The target was a bacterial DUF4372 domain-containing protein.

Target sequence: MIMPTKHTHFSESLLGFGGYLLKMINSKRTVDSLWNEYQKDLSRKNYTAKHNFDNFLLTLVFLHSVGAIEERGGGVVKCS

Starting nanobody, numbered sequentially along the chain: QVQLVESGGGVVQPGRSLRLSCAASGFTIKGYAMGWYRQAPGKQRELVASILFLGDKTNYADSVKGRFTISRDNSKNTMYLQMNSLKPEDTAVYYCAKIYDIDNPEDNYWGQGTQVTVSS

Modelled complex:
Amino acid sequence: MIMPTKHTHFSESLLGFGGYLLKMINSKRTVDSLWNEYQKDLSRKNYTAKHNFDNFLLTLVFLHSVGAIEERGGGVVKCS
Amino acid sequence: QVQLVESGGGVVQPGRSLRLSCAASGFTIKGYAMGWYRQAPGKQRELVASILFLGDKTNYADSVKGRFTISRDNSKNTMYLQMNSLKPEDTAVYYCAKIYDIDNPEDNYWGQGTQVTVSS
């Protein structure tokens, strides 16, 4: 489990980022489409935590490891 | 700019081995499903092997299972296909792909291809 430090807002933690990304995975999503939508949310200030692409990928690996998403056909889907 | 450059093709006798390489630039392969496709003359391009980025699961066409191995080296941003026990029916142009959708391969990013010819 990735835990926030005492100097990290929940939205900045990989756990908080995981919750945000999971909401966006309503249907099969490509990695690029998720990353682009996150970048749009950052630019519009709809989400404020800054993550680089490596942290984004680490967060997807985390969601997969806990059974929240799976890889399907080159994209990701939410597990039912 | 996404680029995929295949290498390692050639002419070999049946039963021999080849190792294909796919050097990627413009993106990091560790974040994407990657694959090898092949196209024989007069046939449709077919998926040979794929490797997923979540959990590194691999999948193979039945015709190559046990003979071919897909792998990646994320530090070199390079994917490989080890082809053992080659048969004449493996003769094709082999393409590296950044897989967008397995069911719609026209949307994938493709390399230029490398020719593999298996003949006596």

All structures and outcomes described here were computed predictions, and none was confirmed by experiment.

## Mutant 1: D101→P and I102→L

Two CDR3 residues of the binder were replaced together: D101, which formed a salt bridge with target K28, and I102, which lay against target G73 and shared a backbone hydrogen bond with it. Predicted binding was reduced, and the mutant could not be placed reliably on the target. Proline removed a charge and restricted the backbone, which may have mattered, but the two substitutions were not separated.

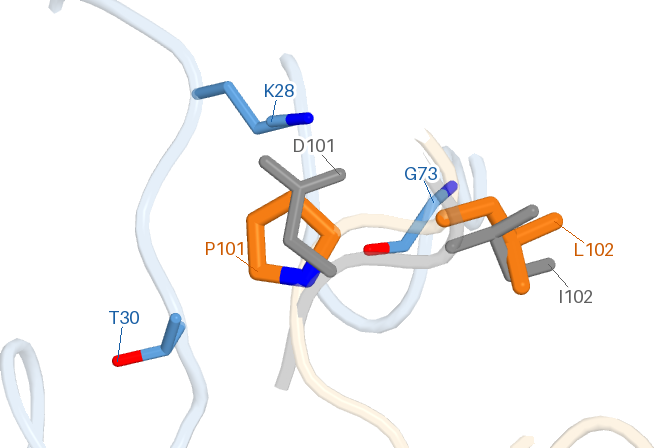
Binder D101→P and I102→L near target K28, T30 and G73, with old side chains in gray, new ones in orange and target residues in blue. Throughout, dashed lines are the polar contacts of just the one model drawn; the text counts only contacts that most of the models share.

## Mutant 2: L54→N

Asparagine replaced CDR2 residue L54, which touched target L60, V61, H64 and E71 and hydrogen-bonded to E71 through its backbone. The substitution was predicted to be harmful. No dependable binding geometry emerged, probably because a polar amide suited the largely nonpolar helix surface less well than leucine.

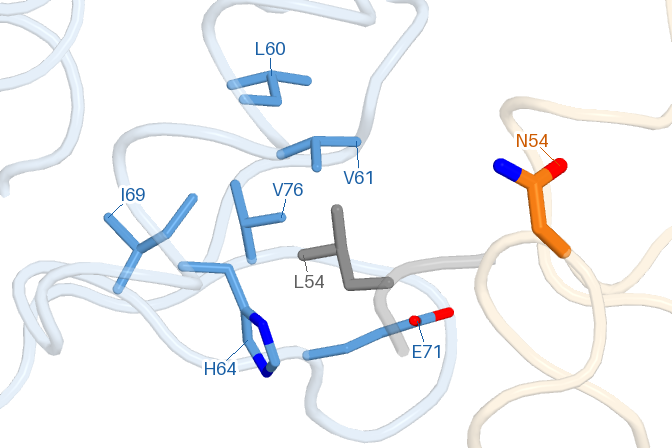
Binder L54→N laid onto the parent's pose, near target L60, V61, H64 and E71.

## Mutant 3: G31→I

G31 in CDR1, which only grazed target V31 and L57, became isoleucine. Computed binding went down, and the binder's position became uncertain. There may have been little room for a side chain, or the loop may have needed glycine's backbone freedom.

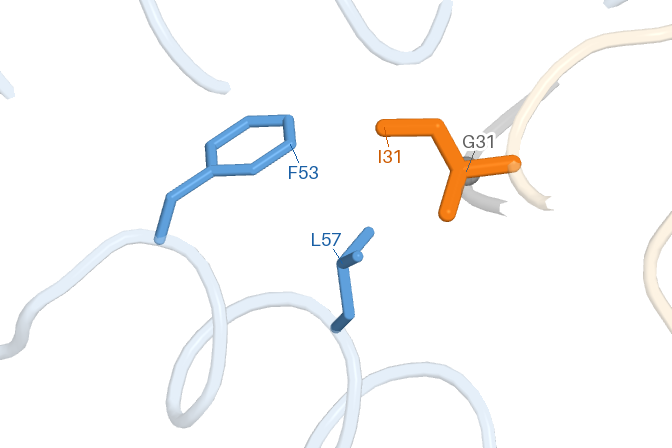
Binder G31→I beside target F53 and L57.

## Mutant 4: F53→Y

This substitution added a hydroxyl to binder F53, a CDR2 residue that rested on target V31 and E71 and made a backbone hydrogen bond to E71. The mutant came out behind in the prediction, with no well-defined complex. The ring's partly hydrophobic surroundings may have offered the hydroxyl no suitable partner.

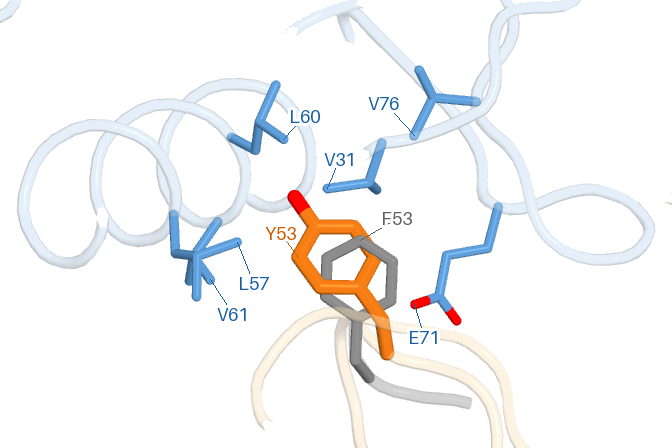
Binder F53→Y among target V31, L57, L60, V61, E71 and V76.

## Mutant 5: L54→Y

Tyrosine was introduced at binder L54, the leucine facing target L60, V61, H64 and E71. The modelled interface deteriorated, and new contacts could not be assigned reliably. Together with the asparagine result, this suggested that the site favored leucine's aliphatic shape and that a larger ring could not stand in for it.

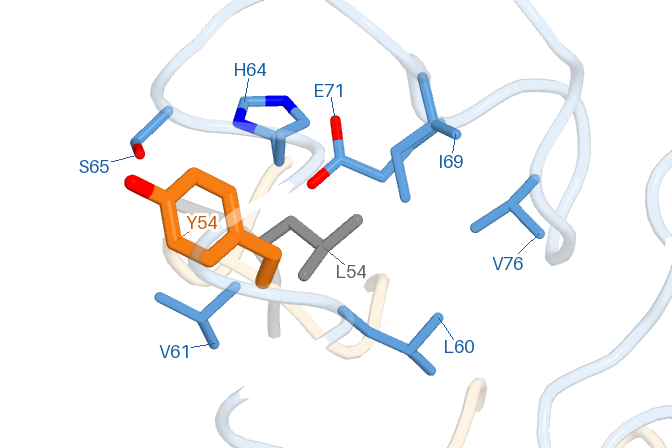
Binder L54→Y near target L60, V61, H64 and E71.

## Mutant 6: I102→W

Binder I102, which met target G73 through packing and a backbone hydrogen bond, was changed to tryptophan. Predicted binding fell, and no convincing arrangement of the two proteins was found. Backbone pairing requires a close approach, which the bulky indole may have hindered.

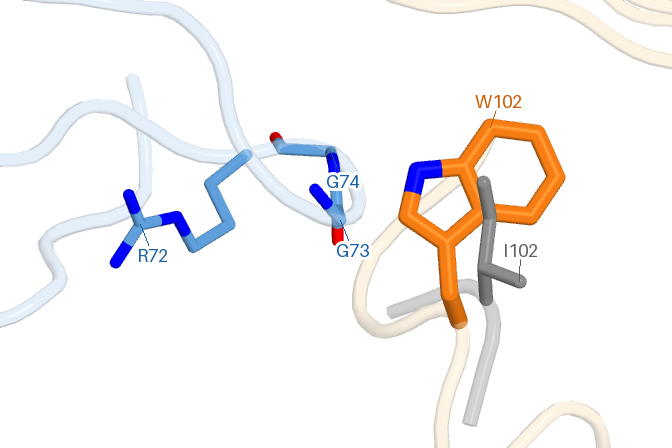
Binder I102→W laid onto the parent's pose, beside target R72, G73 and G74.

## Mutant 7: L52→T and I102→P

Threonine replaced CDR2 residue L52, which leaned on target E71, and proline replaced binder I102, the partner of target G73. Predicted binding was essentially unchanged, and the parent sequence was retained. Binder T52 still touched E71 and P102 still touched G73, but the backbone hydrogen bond was gone, consistent with proline's lack of an amide hydrogen. Either both substitutions were harmless or their effects cancelled.

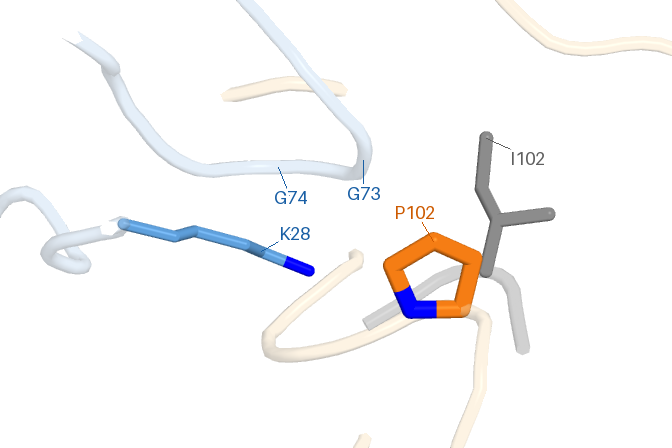
Binder I102→P with target K28, G73 and G74.

## Mutant 8: F53→V

Binder F53, in contact with target V31 and E71, was shortened to valine. This was predicted to be harmful and left the binding mode unresolved. Valine is hydrophobic but probably could not fill the same space. Since tyrosine had also fallen behind, the site appeared to favor a side chain both large and nonpolar.

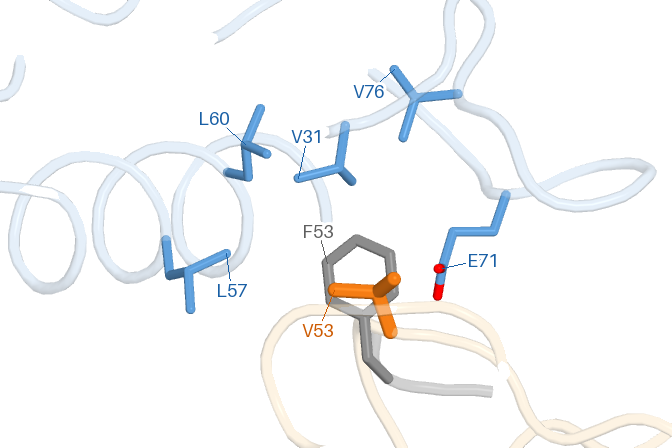
Binder F53→V among target V31, L57, L60, E71 and V76.

## Mutant 9: L54→S

Serine took the place of binder L54 against target L60, V61, H64 and E71. Computed binding declined, and the prediction did not settle on an orientation. Serine, asparagine and tyrosine differ widely in size but all carry a polar group, so a poorer hydrophobic fit was a plausible common cause.

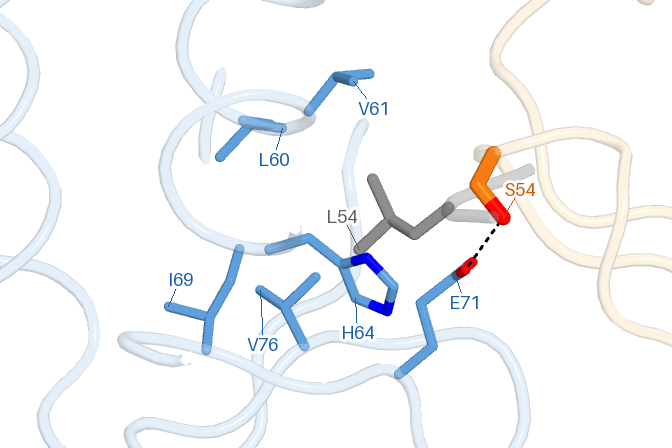
Binder L54→S near target L60, V61, H64 and E71.

## Mutant 10: L52→R and D101→E

Binder L52, next to target E71, became arginine, while binder D101, paired with target K28, became glutamate. The combination was predicted to be harmless but brought no clear gain and was not kept. E101 preserved the salt bridge, and R52 lay against E71 without forming one, despite their opposite charges. Elsewhere, binder T28 lost its contact with target F53. The survival of both local interactions may explain the level result.

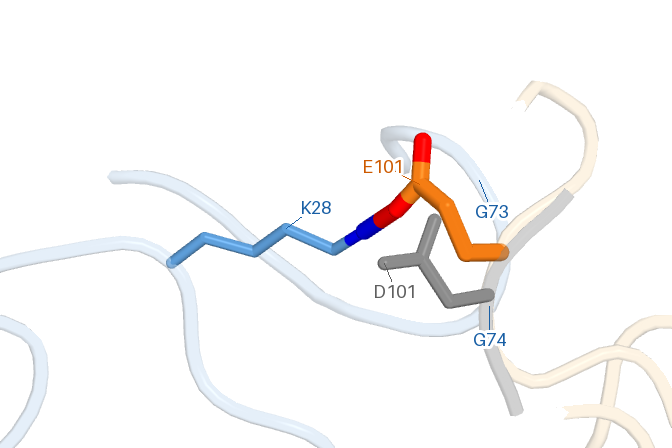
Binder D101→E with target K28, G73 and G74.

## Mutant 11: L52→T

Binder L52, which rested against target E71, was changed to threonine alone. The modelled interface improved greatly, and this mutant became the parent sequence. T52 touched the same glutamate, so the contacts did not explain the gain, although a smaller, polar side chain may have sat more comfortably beside a carboxylate. By comparison, I102→P appeared to have cancelled this benefit in mutant 7.

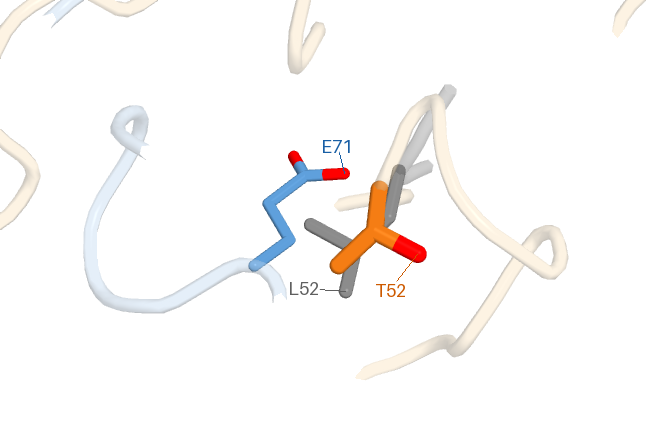
Binder L52→T beside target E71.

## Mutant 12: K30→R

Arginine replaced CDR1 residue K30, which formed a salt bridge with target D54 and lay along target L57. Predicted binding was reduced relative to the new parent sequence. R30 kept the salt bridge but lost the L57 contact, suggesting that nonpolar packing mattered here in addition to charge.

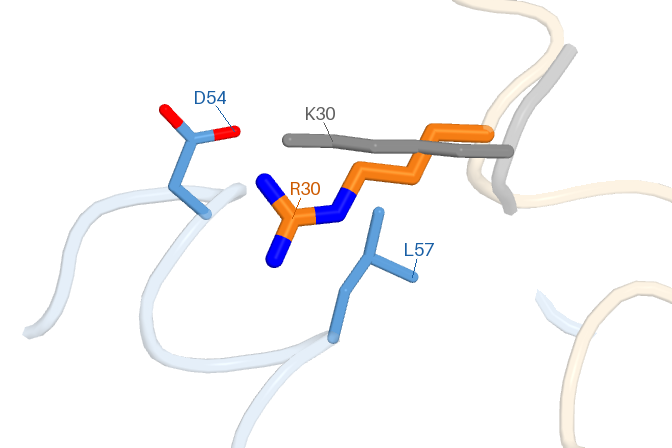
Binder K30→R with target D54 and L57.

## Mutant 13: G31→R

Binder G31, in only marginal contact with target V31 and L57, was replaced by arginine. Computed binding dropped sharply, and no trustworthy complex was obtained. A branched hydrophobic residue and a long charged one had now both been unfavorable, pointing to limited space or a backbone conformation best suited to glycine.

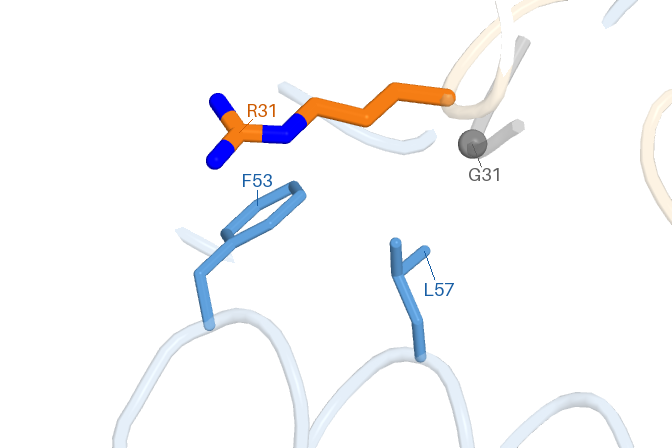
Binder G31→R beside target F53 and L57.

## Mutant 14: K30→R and Y100→N

Binder K30, the partner of target D54 and L57, became arginine, and CDR3 residue Y100 became asparagine. In the current parent sequence, Y100 touched target D32 and hydrogen-bonded to it. The double mutant came out ahead in the prediction, and both substitutions were carried forward.

R30 now held both the D54 salt bridge and the L57 contact, while N100 only brushed target T30, D32 and G73 to G75. Because K30→R alone had been unfavorable in the same parent, the gain seemed to depend on Y100→N, by itself or in concert with arginine. Removing the large ring may have let the neighboring loops settle better.

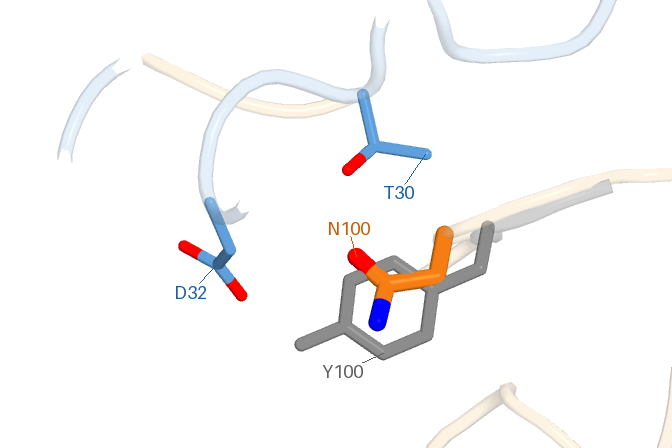
Binder Y100→N near target T30 and D32.

## Mutant 15: A33→Y

CDR1 residue A33, which scarcely reached target E71 and G74, was enlarged to tyrosine. The substitution was predicted to be very harmful. Y33 nevertheless packed against G74, binder T52 and the backbone of binder G55 gained hydrogen bonds to E71, and binder L54 gained contact with target L60. These added contacts did not account for the loss, though the ring may have introduced crowding.

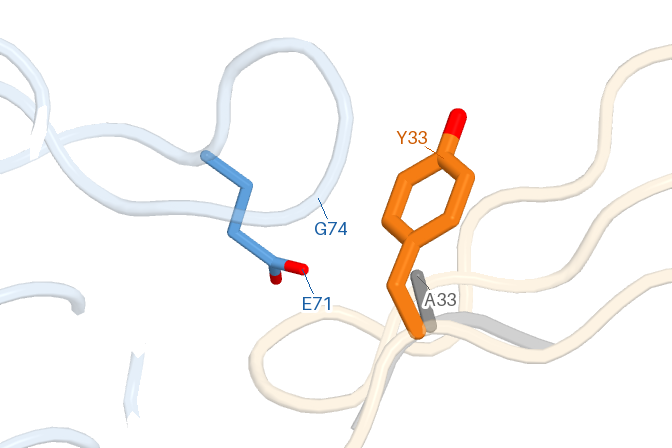
Binder A33→Y with target E71 and G74.

## Mutant 16: I29→F

Phenylalanine replaced CDR1 residue I29, which had no persistent contact with the target. Computed binding went up markedly, and the mutant became the parent sequence. F29 likewise made no lasting contact, but binder T28 now reached target L57, and the salt bridge between binder K98 and target D32 disappeared. The effect was probably indirect, with the ring altering how CDR1 was supported and presented.

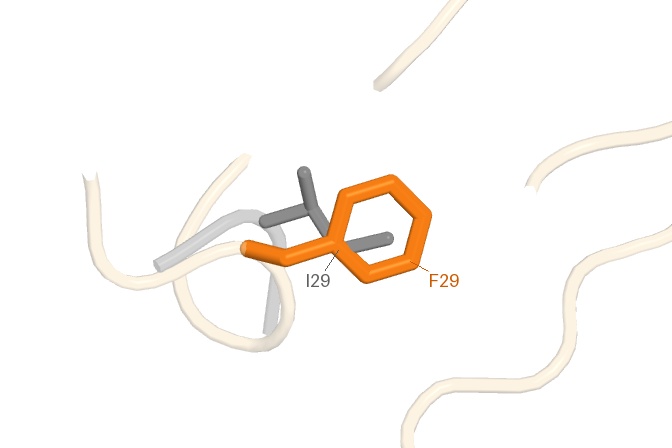
Binder I29→F, with no target residue close enough to be drawn.

## Mutant 17: I99→P

Proline was placed at CDR3 residue I99, which only skimmed target G73 and G74. The modelled interface deteriorated severely, leaving the binder without a reliable placement. Proline may have distorted the base of CDR3 and displaced the contacting residues that followed it.

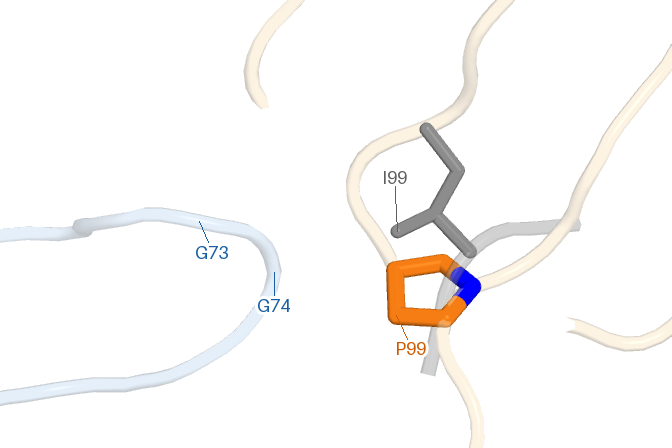
Binder I99→P near target G73 and G74.

## Mutant 18: Y32→D

Aspartate replaced CDR1 residue Y32, which nestled against target V31, D32 and F53 and hydrogen-bonded to target D32. The mutant came out far behind in the prediction, and its contacts could not be established. The substitution removed an aromatic surface and probably brought a negative charge near the target's aspartate, either of which could have been costly.

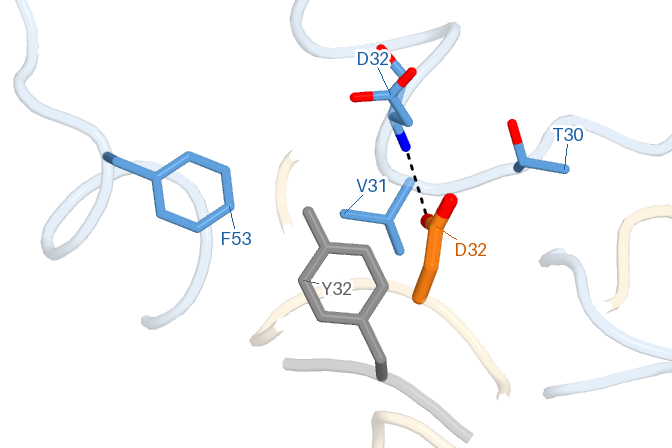
Binder Y32→D among target T30, V31, D32 and F53.

## The final design and the target's preferences

The best design was mutant 16, which carried I29→F, K30→R, L52→T and Y100→N. Its interface was modelled with confidence, and its predicted binding was greatly improved over that of the starting nanobody.

Final sequence: QVQLVESGGGVVQPGRSLRLSCAASGFTFRGYAMGWYRQAPGKQRELVASITFLGDKTNYADSVKGRFTISRDNSKNTMYLQMNSLKPEDTAVYYCAKINDIDNPEDNYWGQGTQVTVSS

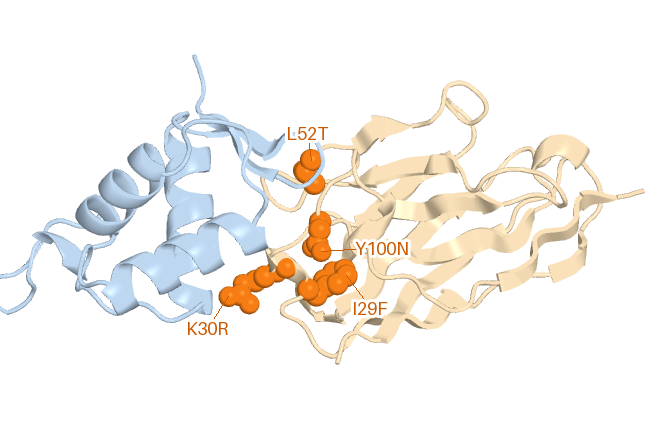
The whole final complex, with the target in pale blue, the binder in pale orange and side chains that differ from the start as orange spheres.

The predictions favored a hydrophobic and aromatic center built from three binder residues. Y32 covered target V31, D32 and F53 and hydrogen-bonded to D32. Binder F53 met target V31 and L60, and binder L54 met target V61 and H64, with both also touching target E71 and hydrogen-bonding to it through their backbones. Tyrosine, phenylalanine and leucine, respectively, outperformed every replacement tried. Beside them, at binder position 52, the small, polar threonine was strongly preferred to leucine against E71.

Around this center, the favored design matched the target's charges. Binder R30 paired with target D54 and lay on target L57, binder D101 and D103 paired with target K28, and binder T28 added packing against target F53 and L57. Binder I102 bonded backbone to backbone with target G73, a role that appeared to suit a moderately sized residue with a free amide hydrogen. The predictions also favored two residues with little or no direct contact: phenylalanine at binder position 29 and, in combination with R30, asparagine at 100.

The binder substitutions that the predictions disfavored were those that put polar groups at 53 or 54, shrank F53, made position 32 acidic, added bulk at G31, A33 or I102, or placed proline at 99 and probably at 102.